# Side-chain changes in a minibinder for an Anaerotignum CAP domain-containing protein

The target is a CAP domain-containing protein from Anaerotignum.

Target sequence: MTIQTEKGVGPMKMKNIVAMTMAATMVWNGTAVFGATGVKTAVLNDARISFNGGTPQTIQCYMIEGYNYIRARDVTNNLNMHVTQMQDENTGIVVQPNMAASSVRPTEKLTKQSAAVNVQKGWLVYDATPFEAECFLLDNRFYFKLSDFQKASDLSRDISLVWVAAEAADQGIKEPYPNTYYGMEVSWDAENRVVHVDRVNTDLKKVFDDIRSNQSQENEEMQKPEEPKKESQNSKNPESQEAVAKDSVEAVFQLVNQERKANGRRELVLDPTLCEAAQVRASELDTLFSHTRPSGESCFSILDEYGLRYSGAGENIAKGQRDADEVMDSWMNSEGHRNNILSSDFTKIGIGHTGDNWVQLFMK

Starting binder sequence: MKKRRDKIKALVALNTKENLLYIRYLDTGQIVYKITPEEAKEIKEEFKKRGLPLFVSASSKTIQRFFDLLEEYLK

Co-folded model of the target and the binder:
């Protein structure tokens, strides 16, 4: 399907926004670590596998360059999961872990000691979540590495948890209905020289409840008890604190524009009002070190409070760096922070520094 | 050893009431864009087409809570 660019869309090009958004999320698609693809020699091998804690079985497989490739059907039959081969132009399989296997008959005995196989990128779709992995087709059977089944299952579980978390966040304290995720684990038992392949049911509600409980506990620990604020410190020496803040703000600003110049970007303008906002954000980091303000509002709500109009904004935060050189080094070695600093979208910056807290706010 | 999670770099959400696109990087950078309703529709369609997670809410507070909860899980 071809996406048509909408002519007459306001001052911002539609493809630029979509492209930026896609770039930010493109690693959500699971990808196995790939070796060299192409025609390889597969050598018949035996794997000792215990399914669901059962008596270990000898499962025939093929070894390629030190890796065992297992027929998908052997995995899914022994775990009682439905599997189908993809049709048409797609290469791979679809595993439906909550549907029973379509057959319990043993797969055919493998007799070829070696075979030339085409190792290629293929799909391991687990519970509707695509995962790309190395595979090959031999005698109408897809072969995959066992570890890639676990990786596909883990990705699918994590995506399912995103939806549970989204539902819970959208509804506040409303409990999502219980969801069981039907996953699998692969582990090596070196003592017995057996691979364990187990169904693992995950209670997604419990996982989410544990995360909420830990965040509540961490928020309480990060929020200082009701103790005197350092506000008297802030008020008793404003000239000294203002002078220190200006020195460190100017140093960060110079370093930002040095990095931008080195990367072919226009310089940012240091905006005094945005610096005032950034200074408040720096103080708020003592209460809660997050892009979420202590009020629960987005960090960008502070721009509205200062009457700053923007079509885009960014925030970088840091805690514990001793000077501008150290914080800039940390930010430039972090992809999300570096993307803000080098963004071609921003024109203005504000910088705040209070104690060991550092903030950059970016605007256009 | 590389975990699958070290490949997830960002979370994306839309505030549909104020037409705001949020991008939260898991290394603690955050971006917001004001977008048009047409851009919001295109982003929803593209994420659906690609099977990518997109959180949609009328509340930026809810979006921040979603980001905070999921960031902790994905660490």
């Amino acid at each position: 399907m071809t996406i048509q660019t909408e002519k007459g869309v306001g001052p911002m090009k539609m493809k630029n926004i979509v492209a930026m958004t896609m770039a930010a999320t493109m690693v959500w698609n699971g990808t196995a670590v790939f070796g060299a693809t192409g025609v390889k020699t597969a050598v018949l091998n035996d794997a000792r596998i215990s399914f669901n804690g059962g008596t270990p079985q000898t499962i025939q497989c093929y070894m390629i360059e030190g890796y065992n490739y297992i027929r998908a059907r052997d995995v899914t039959n022994n775990l009682n999961m439905h599997v189908t081969q993809m049709q048409d132009e797609n290469t791979g399989i679809v595993v439906q872990p909550n549907m029973a296997a379509s057959s319990v008959r043993p797969t055919e005995k493998l007799t070829k000691q070696s075979a030339a196989v085409n190792v290629q990128k293929g799909w391991l779709v687990y519970d509707a979540t695509p995962f790309e992995a190395e595979c090959f087709l031999l005698d109408n059977r897809f072969y995959f590495k066992l570890s890639d089944f676990q990786k596909a299952s883990d990705l699918s579980r994590d995506i399912s948890l995103v939806w549970v978390a989204a539902e819970a966040a959208d509804q506040g304290i409303k409990e999502p209905y219980p969801n069981t995720y039907y996953g699998m684990e692969v582990s090596w038992d070196a003592e017995n020289r057996v691979v364990h392949v187990d169904r693992v049911n995950t209670d997604l509600k419990k996982v989410f409840d544990d995360i909420r409980s830990n965040q509540s506990q961490e928020n309480e620990e990060m929020q200082k008890p009701e103790e005197p604020k350092k506000e008297s410190q802030n008020s008793k020496n404003p000239e000294s604190q203002e002078a220190v803040a200006k020195d460190s703000v100017e140093a960060v600003f110079q370093l930002v524009n040095q990095e931008r110049k080195a990367n072919g970007r226009r310089e940012l303008v240091l905006d005094p009002t945005l610096c005032e906002a950034a200074q408040v954000r720096a103080s708020e980091l003592d209460t809660l070190f997050s892009h979420t303000r202590p009020s629960g509002e987005s960090c960008f709500s502070i721009l509205d409070e200062y009457g700053l109009r923007y079509s885009g904004a960014g925030e970088n935060i840091a805690k514990g760096q001793r000077d501008a050189d150290e914080v800039m080094d940390s930010w430039m070695n972090s992809e999300g922070h570096r993307n803000n600093i080098l963004s071609s979208d921003f024109t203005k910056i504000g910088i705040g520094h209070t104690g060991d807290n550092w903030v950059q706010l970016f605007m256009k | 050893m590389k975990k699958r999670r070290d490949k997830i770099k960002a979370l994306v959400a839309l505030n549909t009431k104020e037409n705001l696109l949020y991008i939260r990087y898991l290394d603690t950078g955050q971006i917001v864009y004001k977008i048009t309703p047409e851009e919001a529709k295109e982003i929803k369609e593209e994420f659906k087409k690609r099977g990518l997670p997109l959180f949609v809410s009328a509340s930026s507070k809810t979006i921040q809570r979603f980001f905070d909860l999921l960031e902790e899980y994905l660490k």

All structures and effects on binding described here are computed, and none has been tested by experiment.

## Trial 1: R4L

Q: Binder loop residue R4 grazes target W28. Is R4L a predicted gain, loss or neutral for binding?

A: Neutral. The binder shifts, and L4 rests against target E89. The starting design remains the parent sequence, which is replaced only when a variant ranks higher.

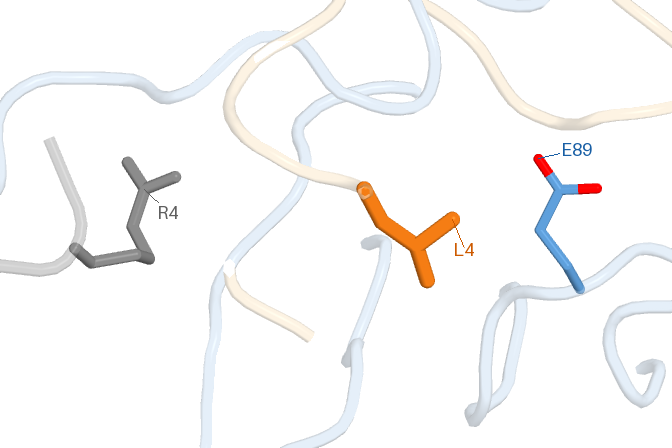
R4L near target E89, with the old side chain gray, the new one orange and target residues blue. Here and below, any dashes link polar atoms that lie close in one sampled model; the discussion ignores those that don't recur across predictions.

## Trial 2: A10W

Q: A10, in the binder's first strand, sits against target A24. If you tried A10W, what would you anticipate for binding?

A: A large predicted decline. The variant cannot be placed reliably on the target, perhaps because tryptophan needs far more room than alanine.

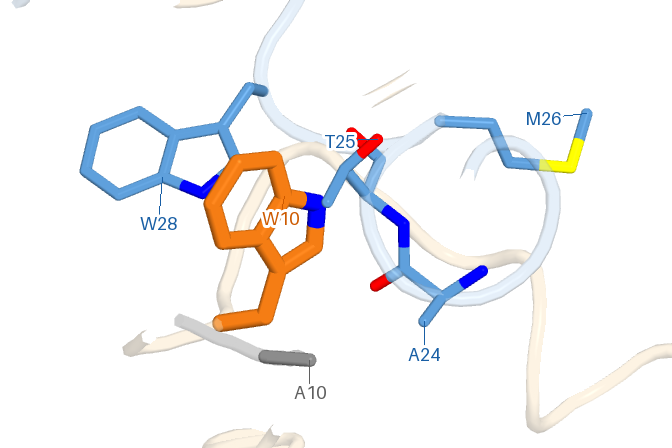
A10W overlaid on the earlier pose, beside target A24, T25, M26 and W28.

## Trial 3: S57N

Q: S57, in the binder's fourth strand, has no consistent target partner. Statement: S57N would impair recognition of the target. True?

A: Not true; recognition is predicted to improve. N57 brushes target D170, and binder L74 gains contact with target D158. The longer amide may reach the acidic surface more easily. S57N joins the parent sequence.

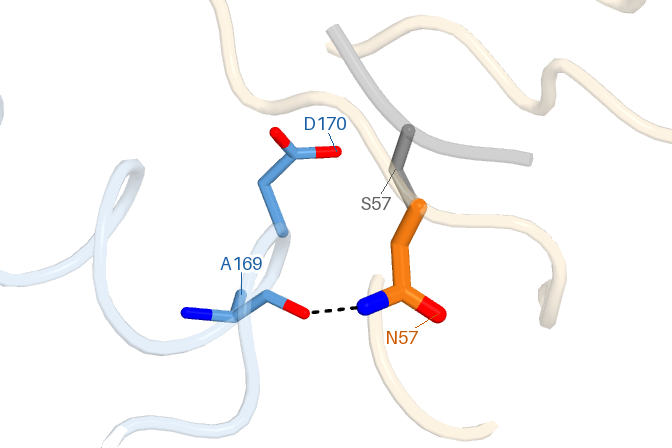
S57N beside target A169 and D170.

## Trial 4: E46I and R50M

Q: In the binder's first helix, E46 grazes target V18 and R50 lies against target M22. Do E46I and R50M together weaken predicted binding?

A: Yes, they weaken it. I46 and M50 meet the same partners, but the binder moves and loses packing against target S334 and Y310. Neither change can be blamed alone.

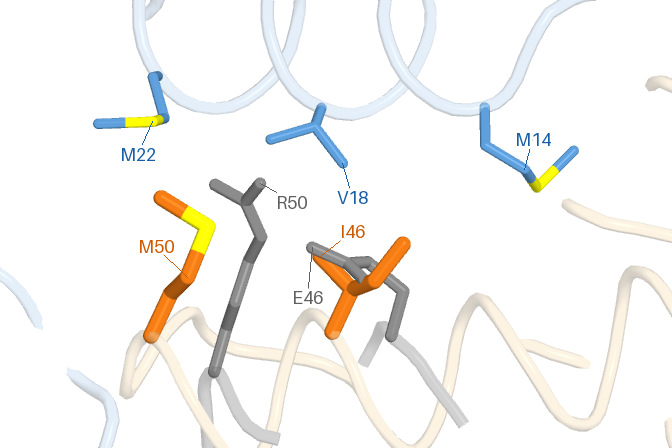
E46I and R50M with target M14, V18 and M22.

## Trial 5: K61A and Y73I

Q: In the binder's second helix, K61 hydrogen-bonds to the backbone of target S295 and lies along G296 and E297. Binder Y73 contacts target L161, V207 and I211. Is K61A with Y73I predicted to improve on the parent sequence?

A: No, a large step backward. A61 only skims target G296, while I73 meets target L161, A165 and I211. Losing lysine's hydrogen bond may contribute, though the two effects are not separated.

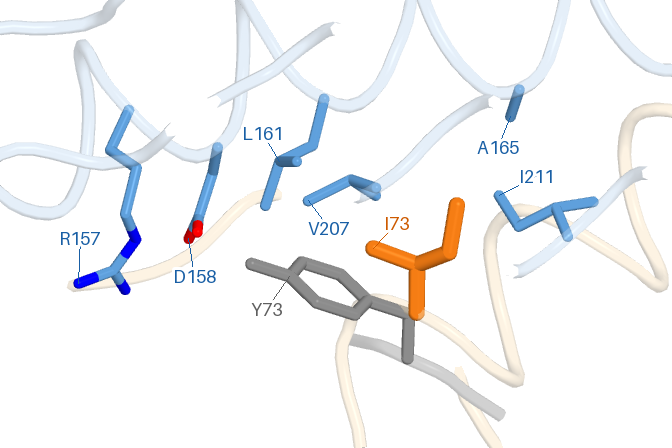
Y73I among target D158, L161, A165, V207 and I211.

## Trial 6: V56D

Q: V56, in the binder's fourth strand, makes no lasting target contact. How would you label V56D for binding: gain, loss or neutral?

A: A predicted loss. D56 lightly touches target W163 in an altered pose, and binder F55 leaves target A166. Aspartate generally suits strands poorly and may unsettle this one.

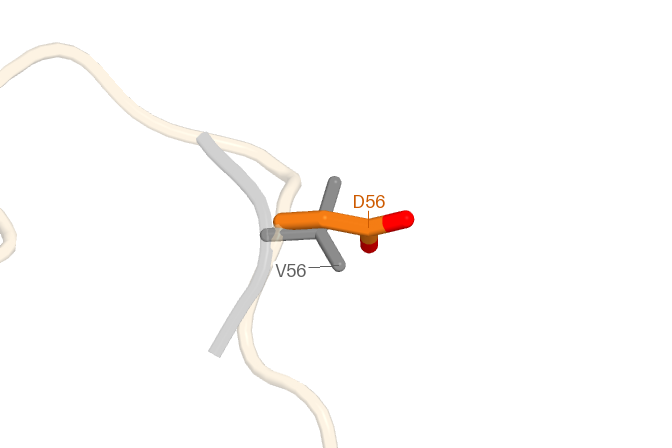
V56D, with the old binder overlaid on the new pose.

## Trial 7: L54I

Q: Binder loop residue L54 just reaches target W163. What would you expect for binding if you tried L54I?

A: A steep predicted decline, with no dependable bound arrangement. Isoleucine branches closer to the backbone and might distort the loop, but the contacts do not establish a cause.

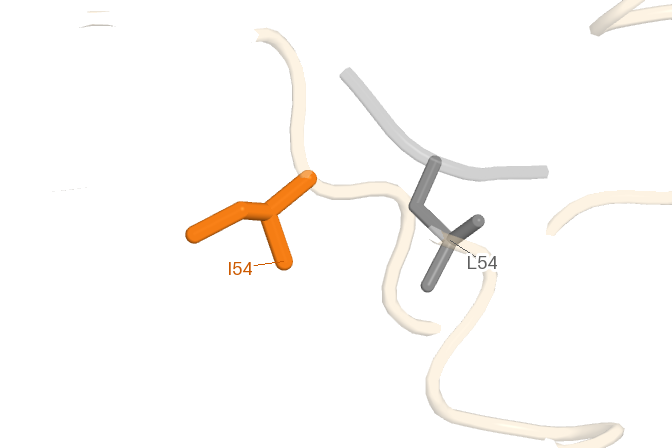
L54I, with no target residue near enough to draw.

## Trial 8: L11K

Q: L11, in the binder's first strand, has no regular target partner. Statement: L11K would impair recognition. True?

A: True, modeled recognition is impaired. K11 also lacks a partner, yet the binder moves and loses packing against target A166 and Q215. The charge may disturb the binder's own fold.

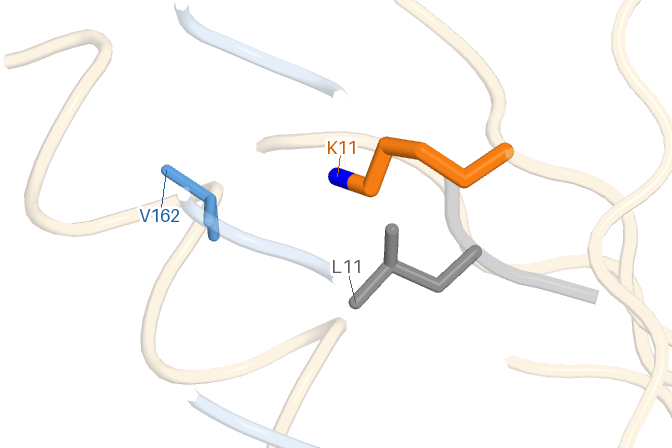
L11K near target V162.

## Trial 9: E46A

Q: Binder E46, in the first helix, makes light contact with target V18. Does E46A make the binder weaker?

A: Yes, it is predicted to be weaker. A46 skims target V18 and M22, while packing against target A166 and L161 is lost elsewhere. Both variants lacking this glutamate shift and fare worse, so it may help position the helix.

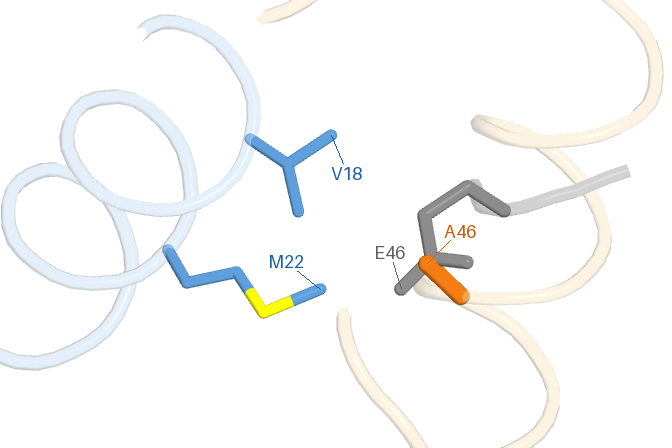
E46A beside target V18 and M22.

## Trial 10: K75I

Q: K75, the binder's C-terminal residue, holds no steady contact with the target. Could you say whether K75I is predicted to improve on the parent sequence?

A: No, a major step backward. I75 finds no partner either, the pose changes, and neighboring binder L74 loses target D158. A polar end may be preferable, though the contacts hardly explain so large a drop.

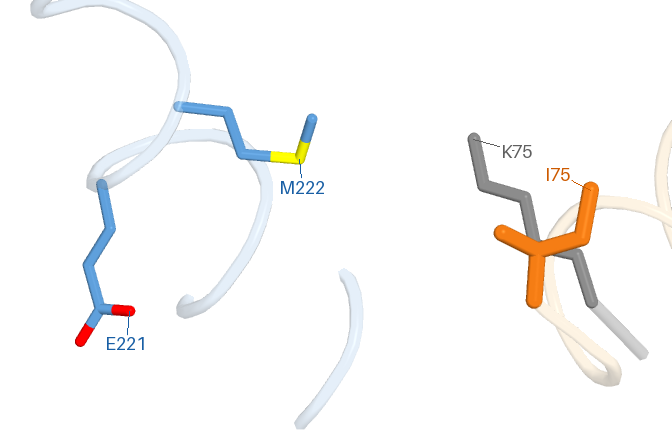
K75I with target E221 and M222.

## Trial 11: K61Y

Q: Binder K61, in the second helix, hydrogen-bonds to target S295 and leans on target G296 and E297. Is K61Y a gain, loss or neutral for binding?

A: A large predicted loss, leaving the binder's placement uncertain. Flexible, positive lysine probably suits this acidic target loop better than a rigid ring, which also fits the decline of the variant containing K61A.

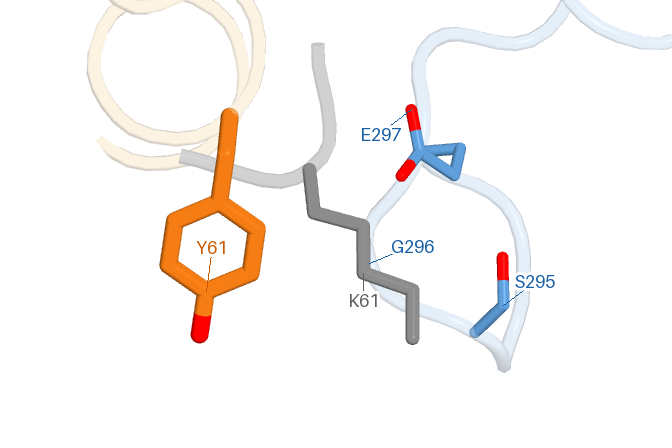
K61Y beside target S295, G296 and E297.

## Trial 12: I23S

Q: I23, in the binder's second strand, brushes target T21 and A24. If you tried I23S, what outcome would you anticipate?

A: A sharp decline in predicted binding. S23 keeps no consistent target contact, and binder F55 moves from target A166 to I159. Isoleucine's hydrophobic bulk may support the strand against the target helix.

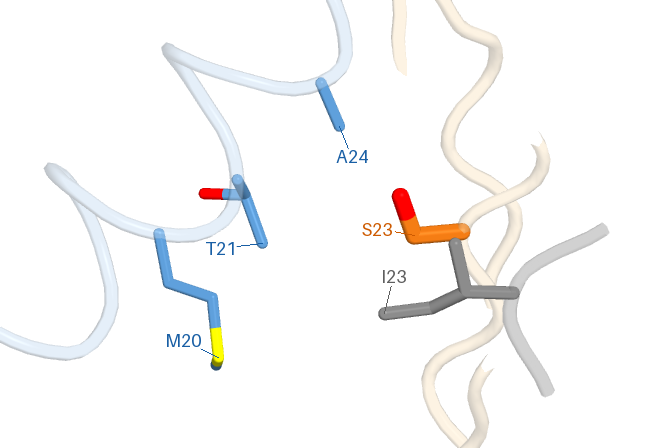
I23S near target M20, T21 and A24.

## Trial 13: Y73N

Q: Binder Y73, in the second helix, nestles against target L161, V207 and I211. Statement: Y73N would impair recognition. True?

A: True, predicted recognition is severely impaired. N73 merely grazes target L155 as the binder shifts. A small polar amide probably cannot replace the ring's hydrophobic surface.

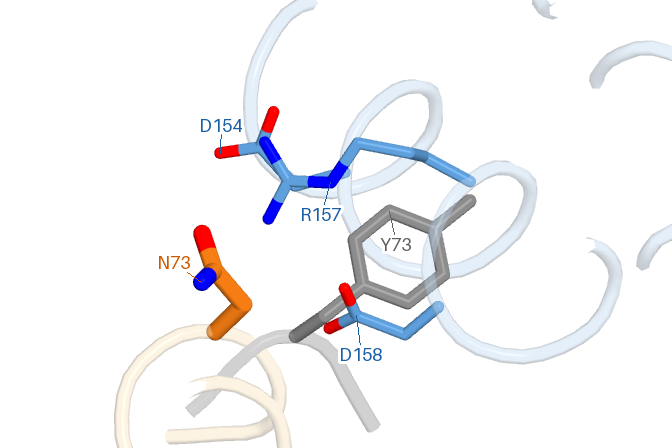
Y73N in the new pose, with target D154, R157 and D158.

## Trial 14: T28G

Q: T28, in the binder's third strand, hydrogen-bonds through its backbone to target H291 and H337, and through its side chain to H337. Does T28G weaken binding?

A: No, predicted binding is stronger. G28 forms a backbone-to-backbone hydrogen bond with target H337. In the adjusted pose, binder G29 and R24 hydrogen-bond to target H291 and T292 respectively, and binder R50 forms a salt bridge with target D88. Glycine's small size and flexibility may let the backbone settle against the histidines. T28G is carried forward.

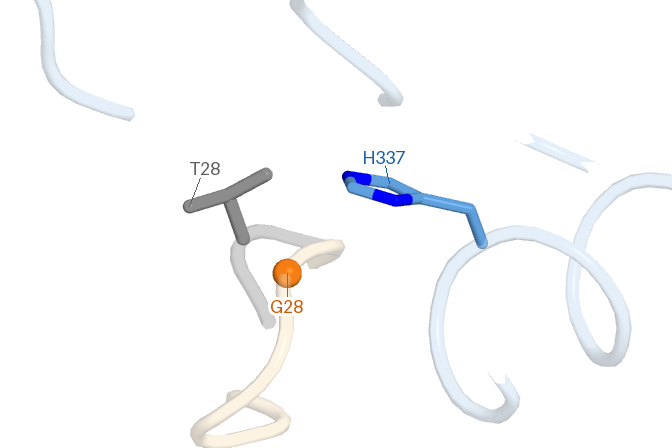
T28G beside target H337, with the old binder overlaid on the new pose.

## Trial 15: I8D and G51L

Q: In the binder's loops, I8 skims target A24 and T25, and G51 skims target V94, V125 and A128. Would you say I8D with G51L is predicted to improve on the parent sequence?

A: No, a long step backward, and no reliable pose emerges. Either the added charge or the loss of a flexible glycine could be responsible.

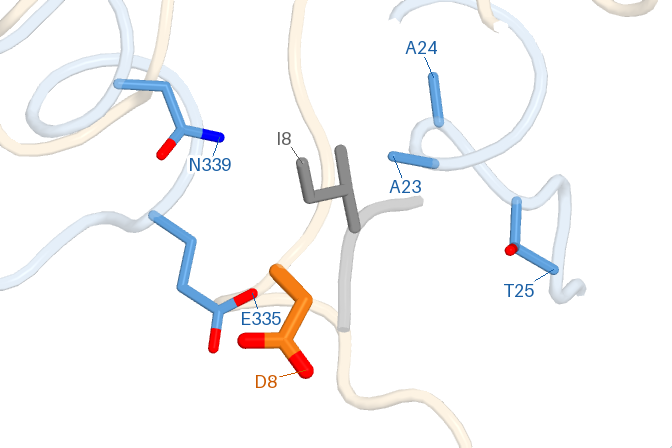
I8D overlaid on the earlier pose, near target A23, A24, T25, E335 and N339.

## Trial 16: Y25F and Y73L

Q: Binder Y25, in the second strand, rests on target G336. Binder Y73 now lies against target D158 and hydrogen-bonds to it. Is Y25F with Y73L a gain, loss or neutral for binding?

A: A predicted gain. F25 and L73 keep those packing partners, although the hydrogen bond disappears. Nonpolar contact seems sufficient at both sites, but the contacts do not explain the gain, and neither change earns sole credit. Both are kept.

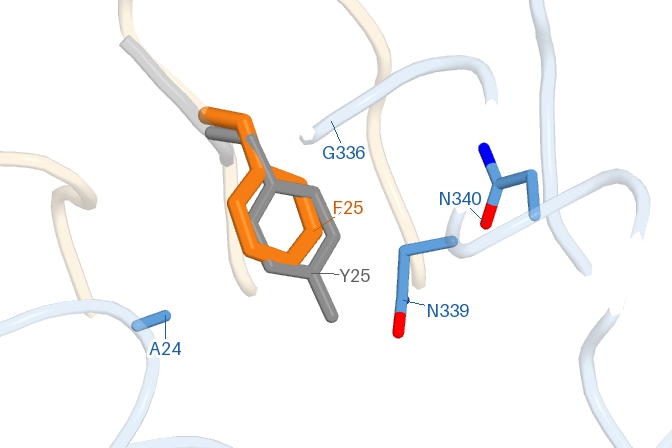
Y25F with target A24, G336, N339 and N340.

## What this target wants from a binder

The best design combines Y25F, T28G, S57N and Y73L. It ranks far above the start and has a confidently predicted interface.

Final binder sequence: MKKRRDKIKALVALNTKENLLYIRFLDGGQIVYKITPEEAKEIKEEFKKRGLPLFVNASSKTIQRFFDLLEELLK

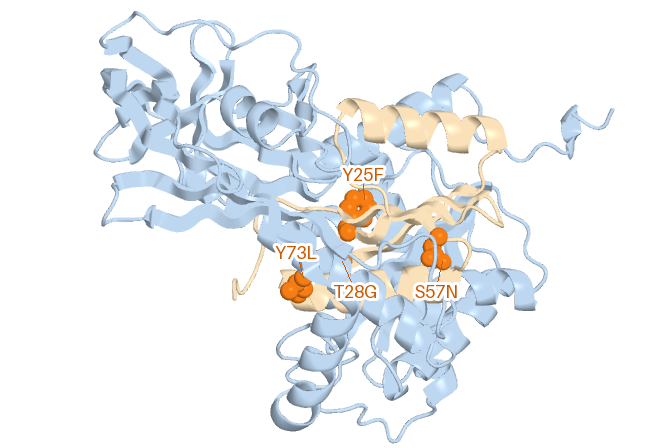
The final complex, with the target pale blue, the binder pale orange and side chains that differ from the start as orange spheres.

The predictions favor backbone pairing along the binder's third strand, where G28, Q30, V32 and K34 bond to target H337, E315, A313 and S311 respectively. Glycine outperforms threonine at position 28. Nearby, binder Y22 and V32 cover target F300, and binder F25 rests on target G336.

Nonpolar side chains also meet the target's helices: binder V12 and F47 at target T21, and binder F55, F66, L69, L70 and L73 along target D158 to A166. Acidic sites favor polar partners, with binder N57 bonding to target E167, binder T62 to target D170, and binder K61 lying beside target E297.

The predictions discourage tryptophan at binder position 10, small polar residues at 23 or 73, charges at 11 or 56, and the tested replacements of E46 and K61. Even L54I and K75I fare badly, so sparse target contact does not make a position safe to change.